# Side-chain changes in a nanobody against a HicB family antitoxin

The target is a type II toxin-antitoxin system HicB family antitoxin from uncultured Megasphaera sp.

Target sequence: MKYAMQYVYPALFAQKKEGGYAIEFPDFPWLHAKGKTWTTAFAAAEEALNRWLWHAEEEGKALPRPTNPAALTPAADAFISLIKADTWEYRKKHDTRTIDRMITLPKWLDTMGQERAINYSMLLQSTLMEMFHHNH

Starting nanobody, numbered sequentially along the chain: QVQLQESGGGLVQAGGSLRLSCAASGSISRIAYMGWYRQAPGKQRELVAAIFSSGSALYANSVKGRFTISRDNAANTVYLQMNSLKPEDTAVYYCNVKVKVDEYDAPEYWGQGTQVTVSS

Folding the sequences together gives this model.
Amino acid sequence: MKYAMQYVYPALFAQKKEGGYAIEFPDFPWLHAKGKTWTTAFAAAEEALNRWLWHAEEEGKALPRPTNPAALTPAADAFISLIKADTWEYRKKHDTRTIDRMITLPKWLDTMGQERAINYSMLLQSTLMEMFHHNH
Amino acid sequence: QVQLQESGGGLVQAGGSLRLSCAASGSISRIAYMGWYRQAPGKQRELVAAIFSSGSALYANSVKGRFTISRDNAANTVYLQMNSLKPEDTAVYYCNVKVKVDEYDAPEYWGQGTQVTVSS
Repeated sequence: MKYAMQYVYPALFAQKKEGGYAIEFPDFPWLHAKGKTWTTAFAAAEEALNRWLWHAEEEGKALPRPTNPAALTPAADAFISLIKADTWEYRKKHDTRTIDRMITLPKWLDTMGQERAINYSMLLQSTLMEMFHHNH
Repeated sequence: QVQLQESGGGLVQAGGSLRLSCAASGSISRIAYMGWYRQAPGKQRELVAAIFSSGSALYANSVKGRFTISRDNAANTVYLQMNSLKPEDTAVYYCNVKVKVDEYDAPEYWGQGTQVTVSS
């Protein structure tokens, strides 16, 4: 399954009696976030959404179609905000797992690379990141 | 493993009121979401109102100001107060409950439906 890796979903921000905000996602009712201020609540919502979407991508899960907030009205003392997730950027920051791969290249090319102290792992990573970044 | 008991439907004249209830029982560790959906003949099932564990609620624009969703957490029961009913509200109303099982999933359960008929 191919994933967009960039997503937007609505979130319901409900002001709590004791102060701060509780966040609910209509498309992910199990997913919750909270914060004392707009800034911290929004950041917590982004983190929760990115973490879940990263997990869903790794597990190959189908993603829900985002609810259209224009068709819905929240109850009093709540508002809807759109939350963006970017699992490409989230992986870059949080996925530290590595894997070893054997590569084969012509001996003459390897000799040139060794003479110039080329780090093949770094070169490969940079090239793949550039290649896949353009697909965003 | 989760049973939903719906009640409160029936026949009512336009402008009248009904109150639907749905009680959840069985293997219910944490209810993340309780909602009401409706389906008229030949139409797709649509969301009417939903209430989250936080107490936050959402409504379809078509029922805004006329319907009120509420829940009794101790009884694991959700209610839909339907006022100013219109013939267009005629449908089978279904209770929907999502029970959180972990950080990643909340399987959903549906009631059997209750008929609401609004005569003109």

Every structure and binding outcome here is a prediction from a modeled interface, not a measurement.

Trial 1. D105G, in CDR3, is predicted to boost binding and gives the new baseline. Aspartate and glycine both merely graze target W30, and the neighboring binder Y104 stops packing against target W52. The contacts do not explain the gain, though glycine may let the loop bend with less strain.

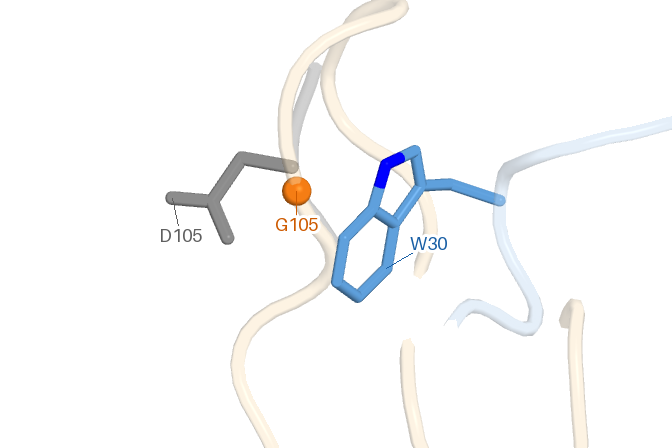
D105G beside target W30, with the old side chain gray, the new one orange and target residues blue. Dashes in these pictures mark polar contacts in a single prediction; the text counts only contacts that most of the models share.

Trial 2. S54R+K98W+Y104W+A106M is predicted to be very harmful. In CDR2, arginine gives up the hydrogen bond and packing that S54 has with target E24, and forms no salt bridge despite its complementary charge. In CDR3, W98 reaches target W30, while W104 and the unchanged E103 engage target R51. Elsewhere, binder A32, S56 and L58 lose packing. The added bulk may disturb the overall fit, but no single change can be blamed.

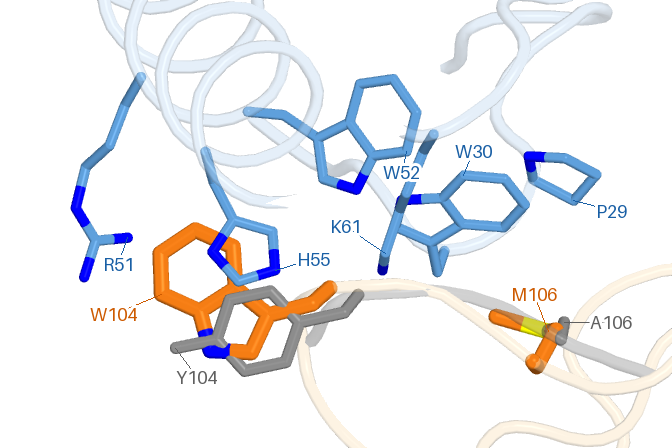
Y104W and A106M among target P29, W30, R51, W52 and H55.

Trial 3. With G105T, predicted binding is weaker. The threonine brushes target K61 instead of W30, and binder Y104 regains its packing on target W52. Glycine thus fares better than either aspartate or threonine, which suggests that backbone freedom matters more at this CDR3 position than the recovered contact.

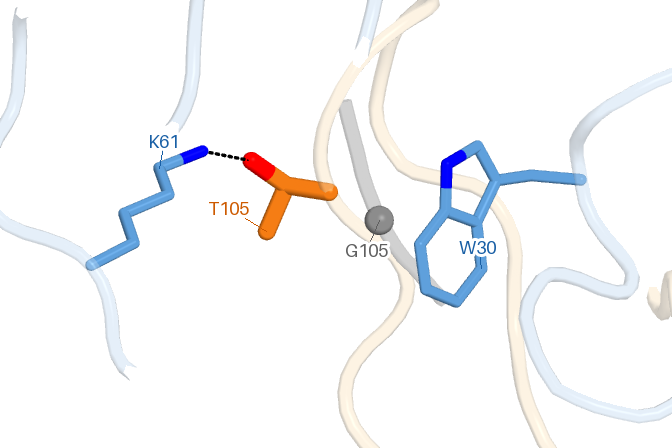
G105T near target W30 and K61.

Trial 4. Y33G+F52R+S53D+Y59E is predicted to diminish binding. Glycine removes the CDR1 ring that rests on target P29. Binder R52 gains a salt bridge to target E24 and hydrogen bonds to the target backbone, but lacks the phenylalanine's packing on target L12, F25 and P26. Binder D53 also puts a like charge near that glutamate. The pose shifts, moving the backbone bonds of binder positions 57 and 59 from target A75 and T73 to T73 and A71. The new polar contacts apparently cannot offset these disturbances.

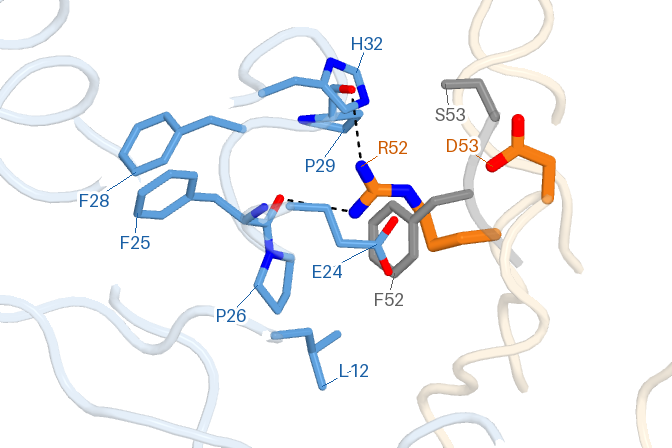
F52R and S53D with target L12, E24, F25, P26 and P29.

Trial 5. F52R+A57E+L58S+Y59W makes predicted binding much weaker. In the baseline, F52 and L58 of CDR2 together cover target L12 and P26. Arginine keeps only part of the ring's packing, and serine is too small and polar to stand in for leucine. The backbone pairing slips along the target again, and framework N61 loses its bonds to target A70 and A71. Lost hydrophobic cover is a plausible cause.

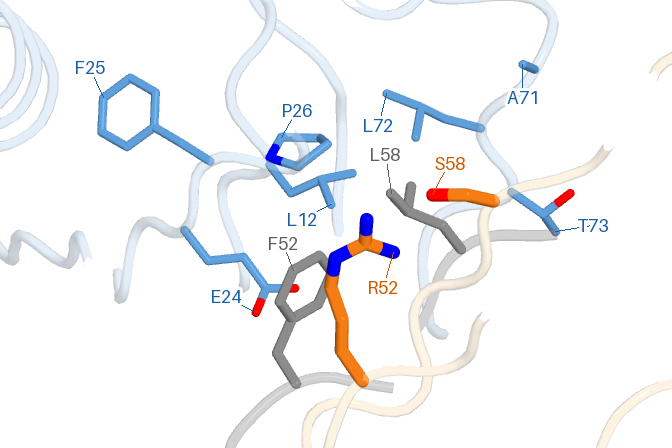
F52R and L58S with target L12, E24, P26, A71 and L72.

Trial 6. S53Y+S56G+Y59W+G105L is predicted to diminish binding sharply. In CDR2, Y53 finds no steady partner and G56 all but loses target L12, although W59 keeps its backbone bond and adds packing on target P74. In CDR3, leucine replaces the favored glycine while only grazing target W30. These modest contact differences do not account for so large a loss.

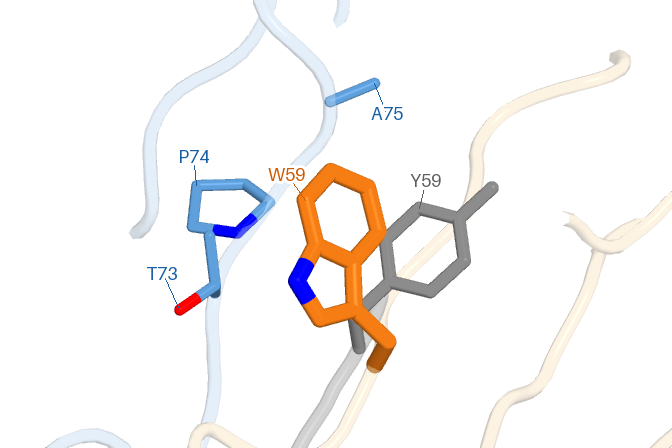
Y59W beside target T73, P74 and A75.

Trial 7. S56R is predicted to be harmful. The small CDR2 serine lies against target L12, whereas arginine lies against target A14. Nearby, binder S54 stops packing on target E24, and binder L58 trades target I80 for L72. A long, charged side chain seems to fit poorly beside this nonpolar surface and to unsettle its neighbors.

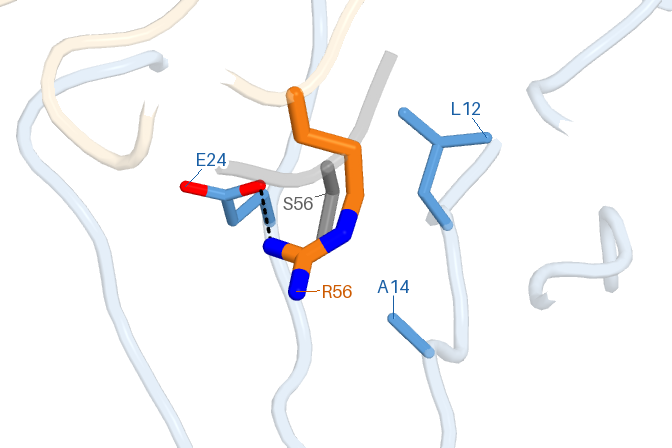
S56R with target L12, A14 and E24.

Trial 8. After K100L, predicted binding is weaker. The CDR3 lysine both leans on target W30 and donates a hydrogen bond to its backbone. Leucine preserves the packing but has no side-chain donor, so the missing bond is the likely cost.

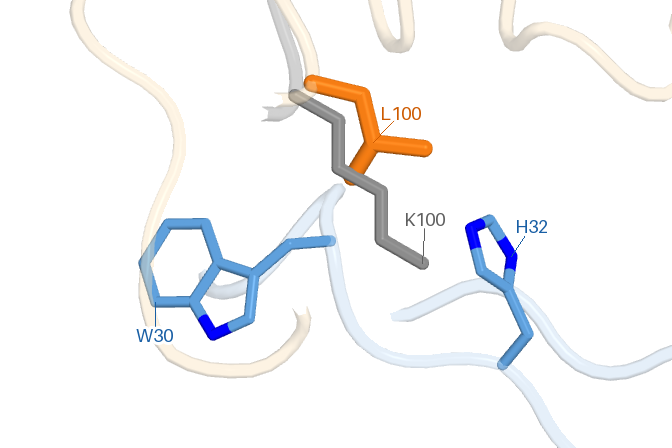
K100L near target W30 and H32.

Trial 9. A57V+Y59F+Y104A is predicted to be strongly harmful. In CDR3, trimming the tyrosine to alanine removes both its packing on target H55 and its backbone's hydrogen bond to target W52. In CDR2, V57 and F59 pair with target T73 and A71, the displaced register seen earlier. Separate parts of the interface are disturbed together, and either could drive the result.

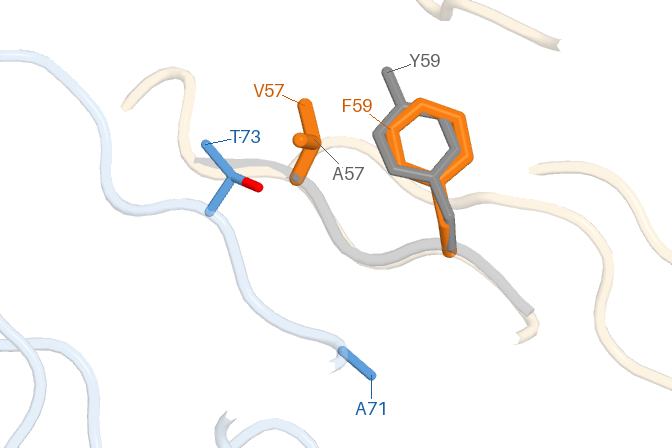
A57V and Y59F by target A71 and T73, with the old binder laid onto the new pose.

Trial 10. A32V+S56T+Y104W is predicted to be helpful, and these changes join the baseline. V32 in CDR1 stays on target P29, while T56 in CDR2 keeps target L12 and also reaches A14. In CDR3, W104 packs against target W52 as well as H55, and its backbone gains a hydrogen bond to target W30. Each side chain grows while keeping its character, which may fill the interface better. Y104W also appears in trial 2, so its own share is uncertain.

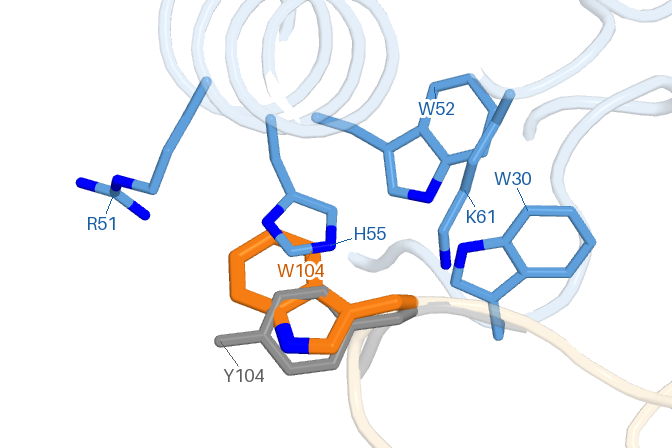
Y104W among target W30, R51, W52, H55 and K61.

Trial 11. With Y33V+F52V+S54N+A57I, predicted binding is far weaker. Binder V33 still meets target P29, but V52 cannot span the surface that phenylalanine covers on target L12, E24, P26 and P29. Binder N54 loses the serine's hydrogen bonding to target E24, and the backbone of I57 pairs with target T73 instead of A75. Binder T56 and L58 also shed contacts, as though CDR2 as a whole were unseated.

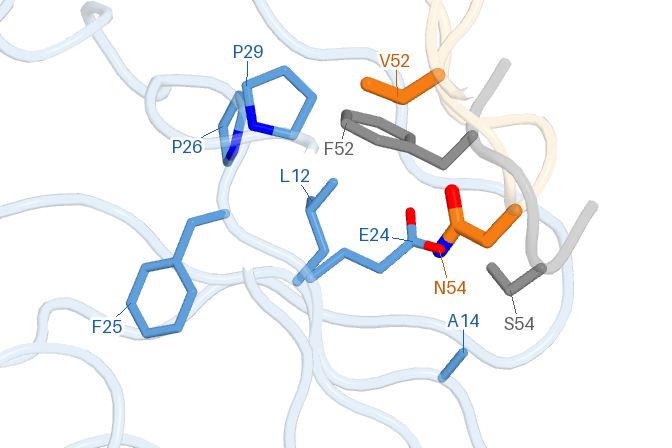
F52V and S54N with target L12, E24, P26 and P29.

Trial 12. Y33K+L58V+Y59M+A106L is predicted to diminish binding greatly. In CDR1, lysine scarcely reaches target P29, where tyrosine packs. In CDR2, the shorter V58 retains target L12 but lets go of P26, L72 and P74, while M59 preserves the backbone bond to target T73. In CDR3, L106 adds contact with target P29. Thinner packing at binder positions 33 and 58 probably outweighs that gain.

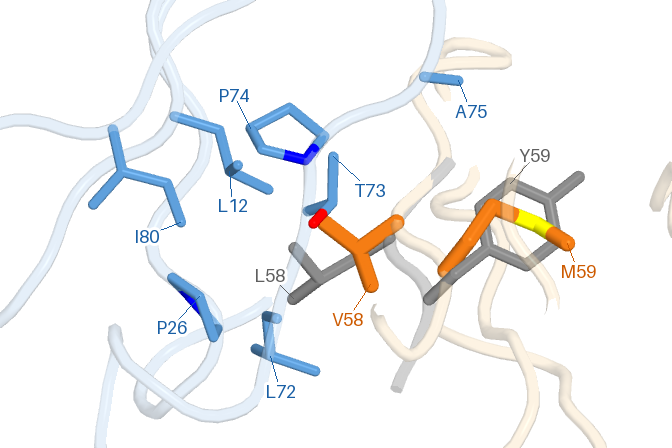
L58V and Y59M with target L12, P26, L72, T73 and P74.

Trial 13. I28T+Y33L+L58F+P107N gives stronger predicted binding and is carried forward as the baseline. Binder L33 keeps a nonpolar surface on target P29, and F58 sits on target L12 and L72, leaving P26 and P74. Binder positions 28 and 107 have no steady contact before or after. Among the neighbors, binder F52 trades target P26 for F25, Y59 gains target A75, and E103 gains a backbone bond to target W30, although S54 loses some contact with target E24. The benefit may come from this resettling, but its source is not isolated.

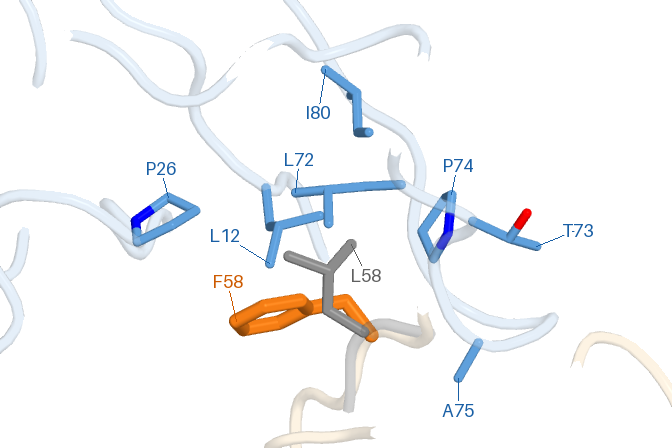
L58F among target L12, P26, L72, P74 and I80.

Trial 14. F52K+S54K+F58Q+W104M is predicted to be severely harmful. The changes remove the CDR2 rings on target L12, the serine bonded to target E24, and the CDR3 tryptophan against target R51, W52 and H55. The resulting nanobody cannot be placed reliably on the target, so its contacts are unknown. Losing the aromatic anchors together is a reasonable explanation.

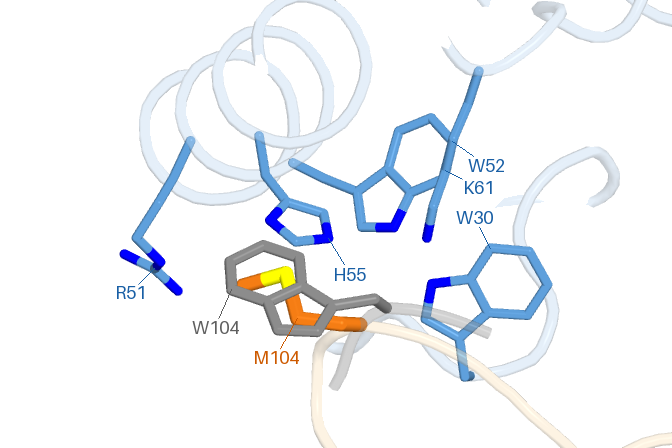
W104M with target W30, R51, W52, H55 and K61.

Trial 15. A57I is predicted to be harmless, with no clear benefit, and the baseline keeps alanine. The CDR2 backbone bond to target A75 survives, and isoleucine packs on that residue as binder Y59 ceases to. The exchange appears even, which suggests that the loss in trial 11 owes more to the other changes or to their combination.

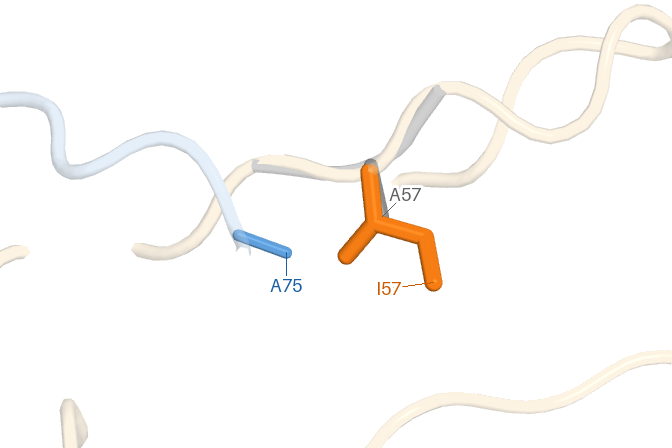
A57I beside target A75.

Trial 16. K98A+E103A+A106V, all in CDR3, leaves predicted binding much weaker. Binder A98 no longer reaches target P29, and A103 bonds through its backbone but cannot form the glutamate's salt bridge with target R51. Binder V106 stays on target W30. The unchanged W104 loses its packing on target R51 and its bond to W52, and now touches target E59 and K61. The long, charged side chains may help hold the loop in position.

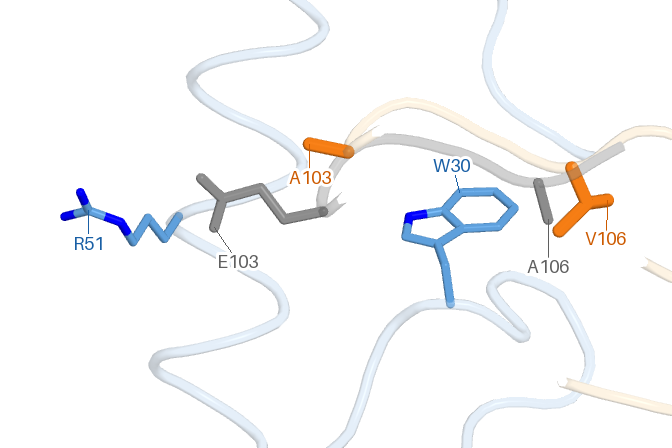
E103A and A106V near target W30 and R51.

Trial 17. F52Q alone is predicted to be very harmful. Glutamine keeps contact with target E24 but loses L12, F25 and P29. Binder S54 also loses its hydrogen bond to target E24, and Y59 comes off target A75. A broad hydrophobic ring seems to seat CDR2 here, consistent with the poorer outcomes of every combination carrying arginine, valine or lysine at this position.

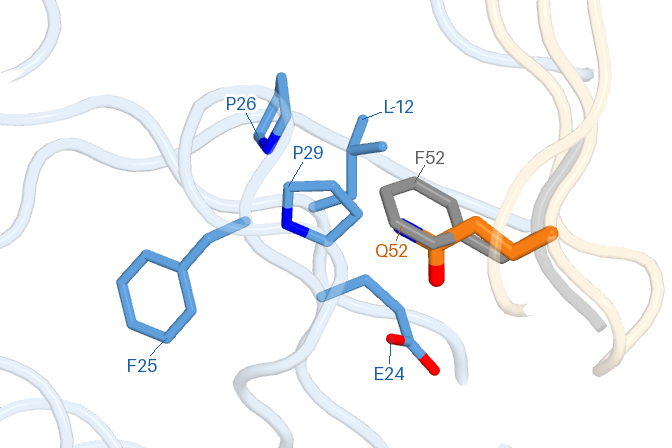
F52Q with target L12, E24, F25, P26 and P29.

Trial 18. Y59T leaves predicted binding about the same, and the baseline keeps tyrosine. Threonine gives up the packing on target A75 but maintains the backbone bond to target T73. This CDR2 position appears to contribute mainly through its main chain.

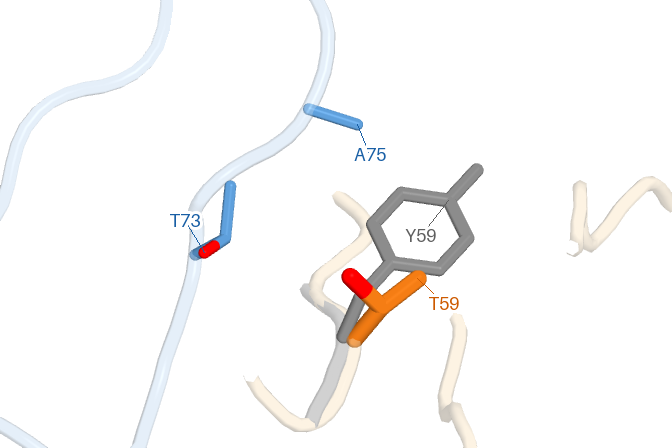
Y59T beside target T73 and A75.

The best design overall is that of trial 13, carrying I28T+A32V+Y33L+S56T+L58F+Y104W+D105G+P107N. Its predicted binding is much stronger than that of the starting nanobody, and its interface is modeled with confidence.

Final sequence: QVQLQESGGGLVQAGGSLRLSCAASGSTSRIVLMGWYRQAPGKQRELVAAIFSSGTAFYANSVKGRFTISRDNAANTVYLQMNSLKPEDTAVYYCNVKVKVDEWGANEYWGQGTQVTVSS

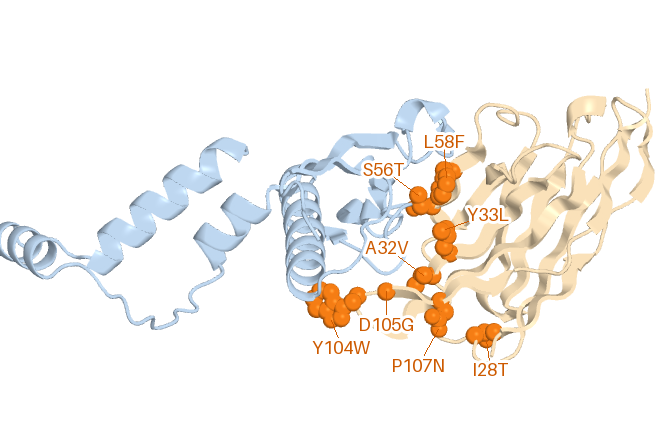
The final complex, with the target pale blue, the binder pale orange and side chains that differ from the start as orange spheres.

Against this target, the predictions favor hydrophobic cover of the surface around L12, F25, P29 and L72. Binder F52 is the clearest requirement, accompanied by a large nonpolar residue at 58 and nonpolar surfaces at 32 and 33. Small hydroxyl-bearing residues suit binder position 54, facing target E24, and position 56, facing target L12. Binder positions 57, 59 and 61 pair backbone to backbone with target A75, T73 and A71, and the first two tolerate some side-chain variation while that register holds.

In CDR3, the predictions favor an aromatic residue at 104 against the target helix bearing R51, W52 and H55, lysine at 100 beside target W30, and glycine at 105. Combined changes also support keeping K98 on target P29 and E103 paired with target R51. They disfavor smaller or polar replacements for the hydrophobic anchors, long charged side chains at binder positions 54 and 56, and changes that slide the CDR2 backbone pairing along the target.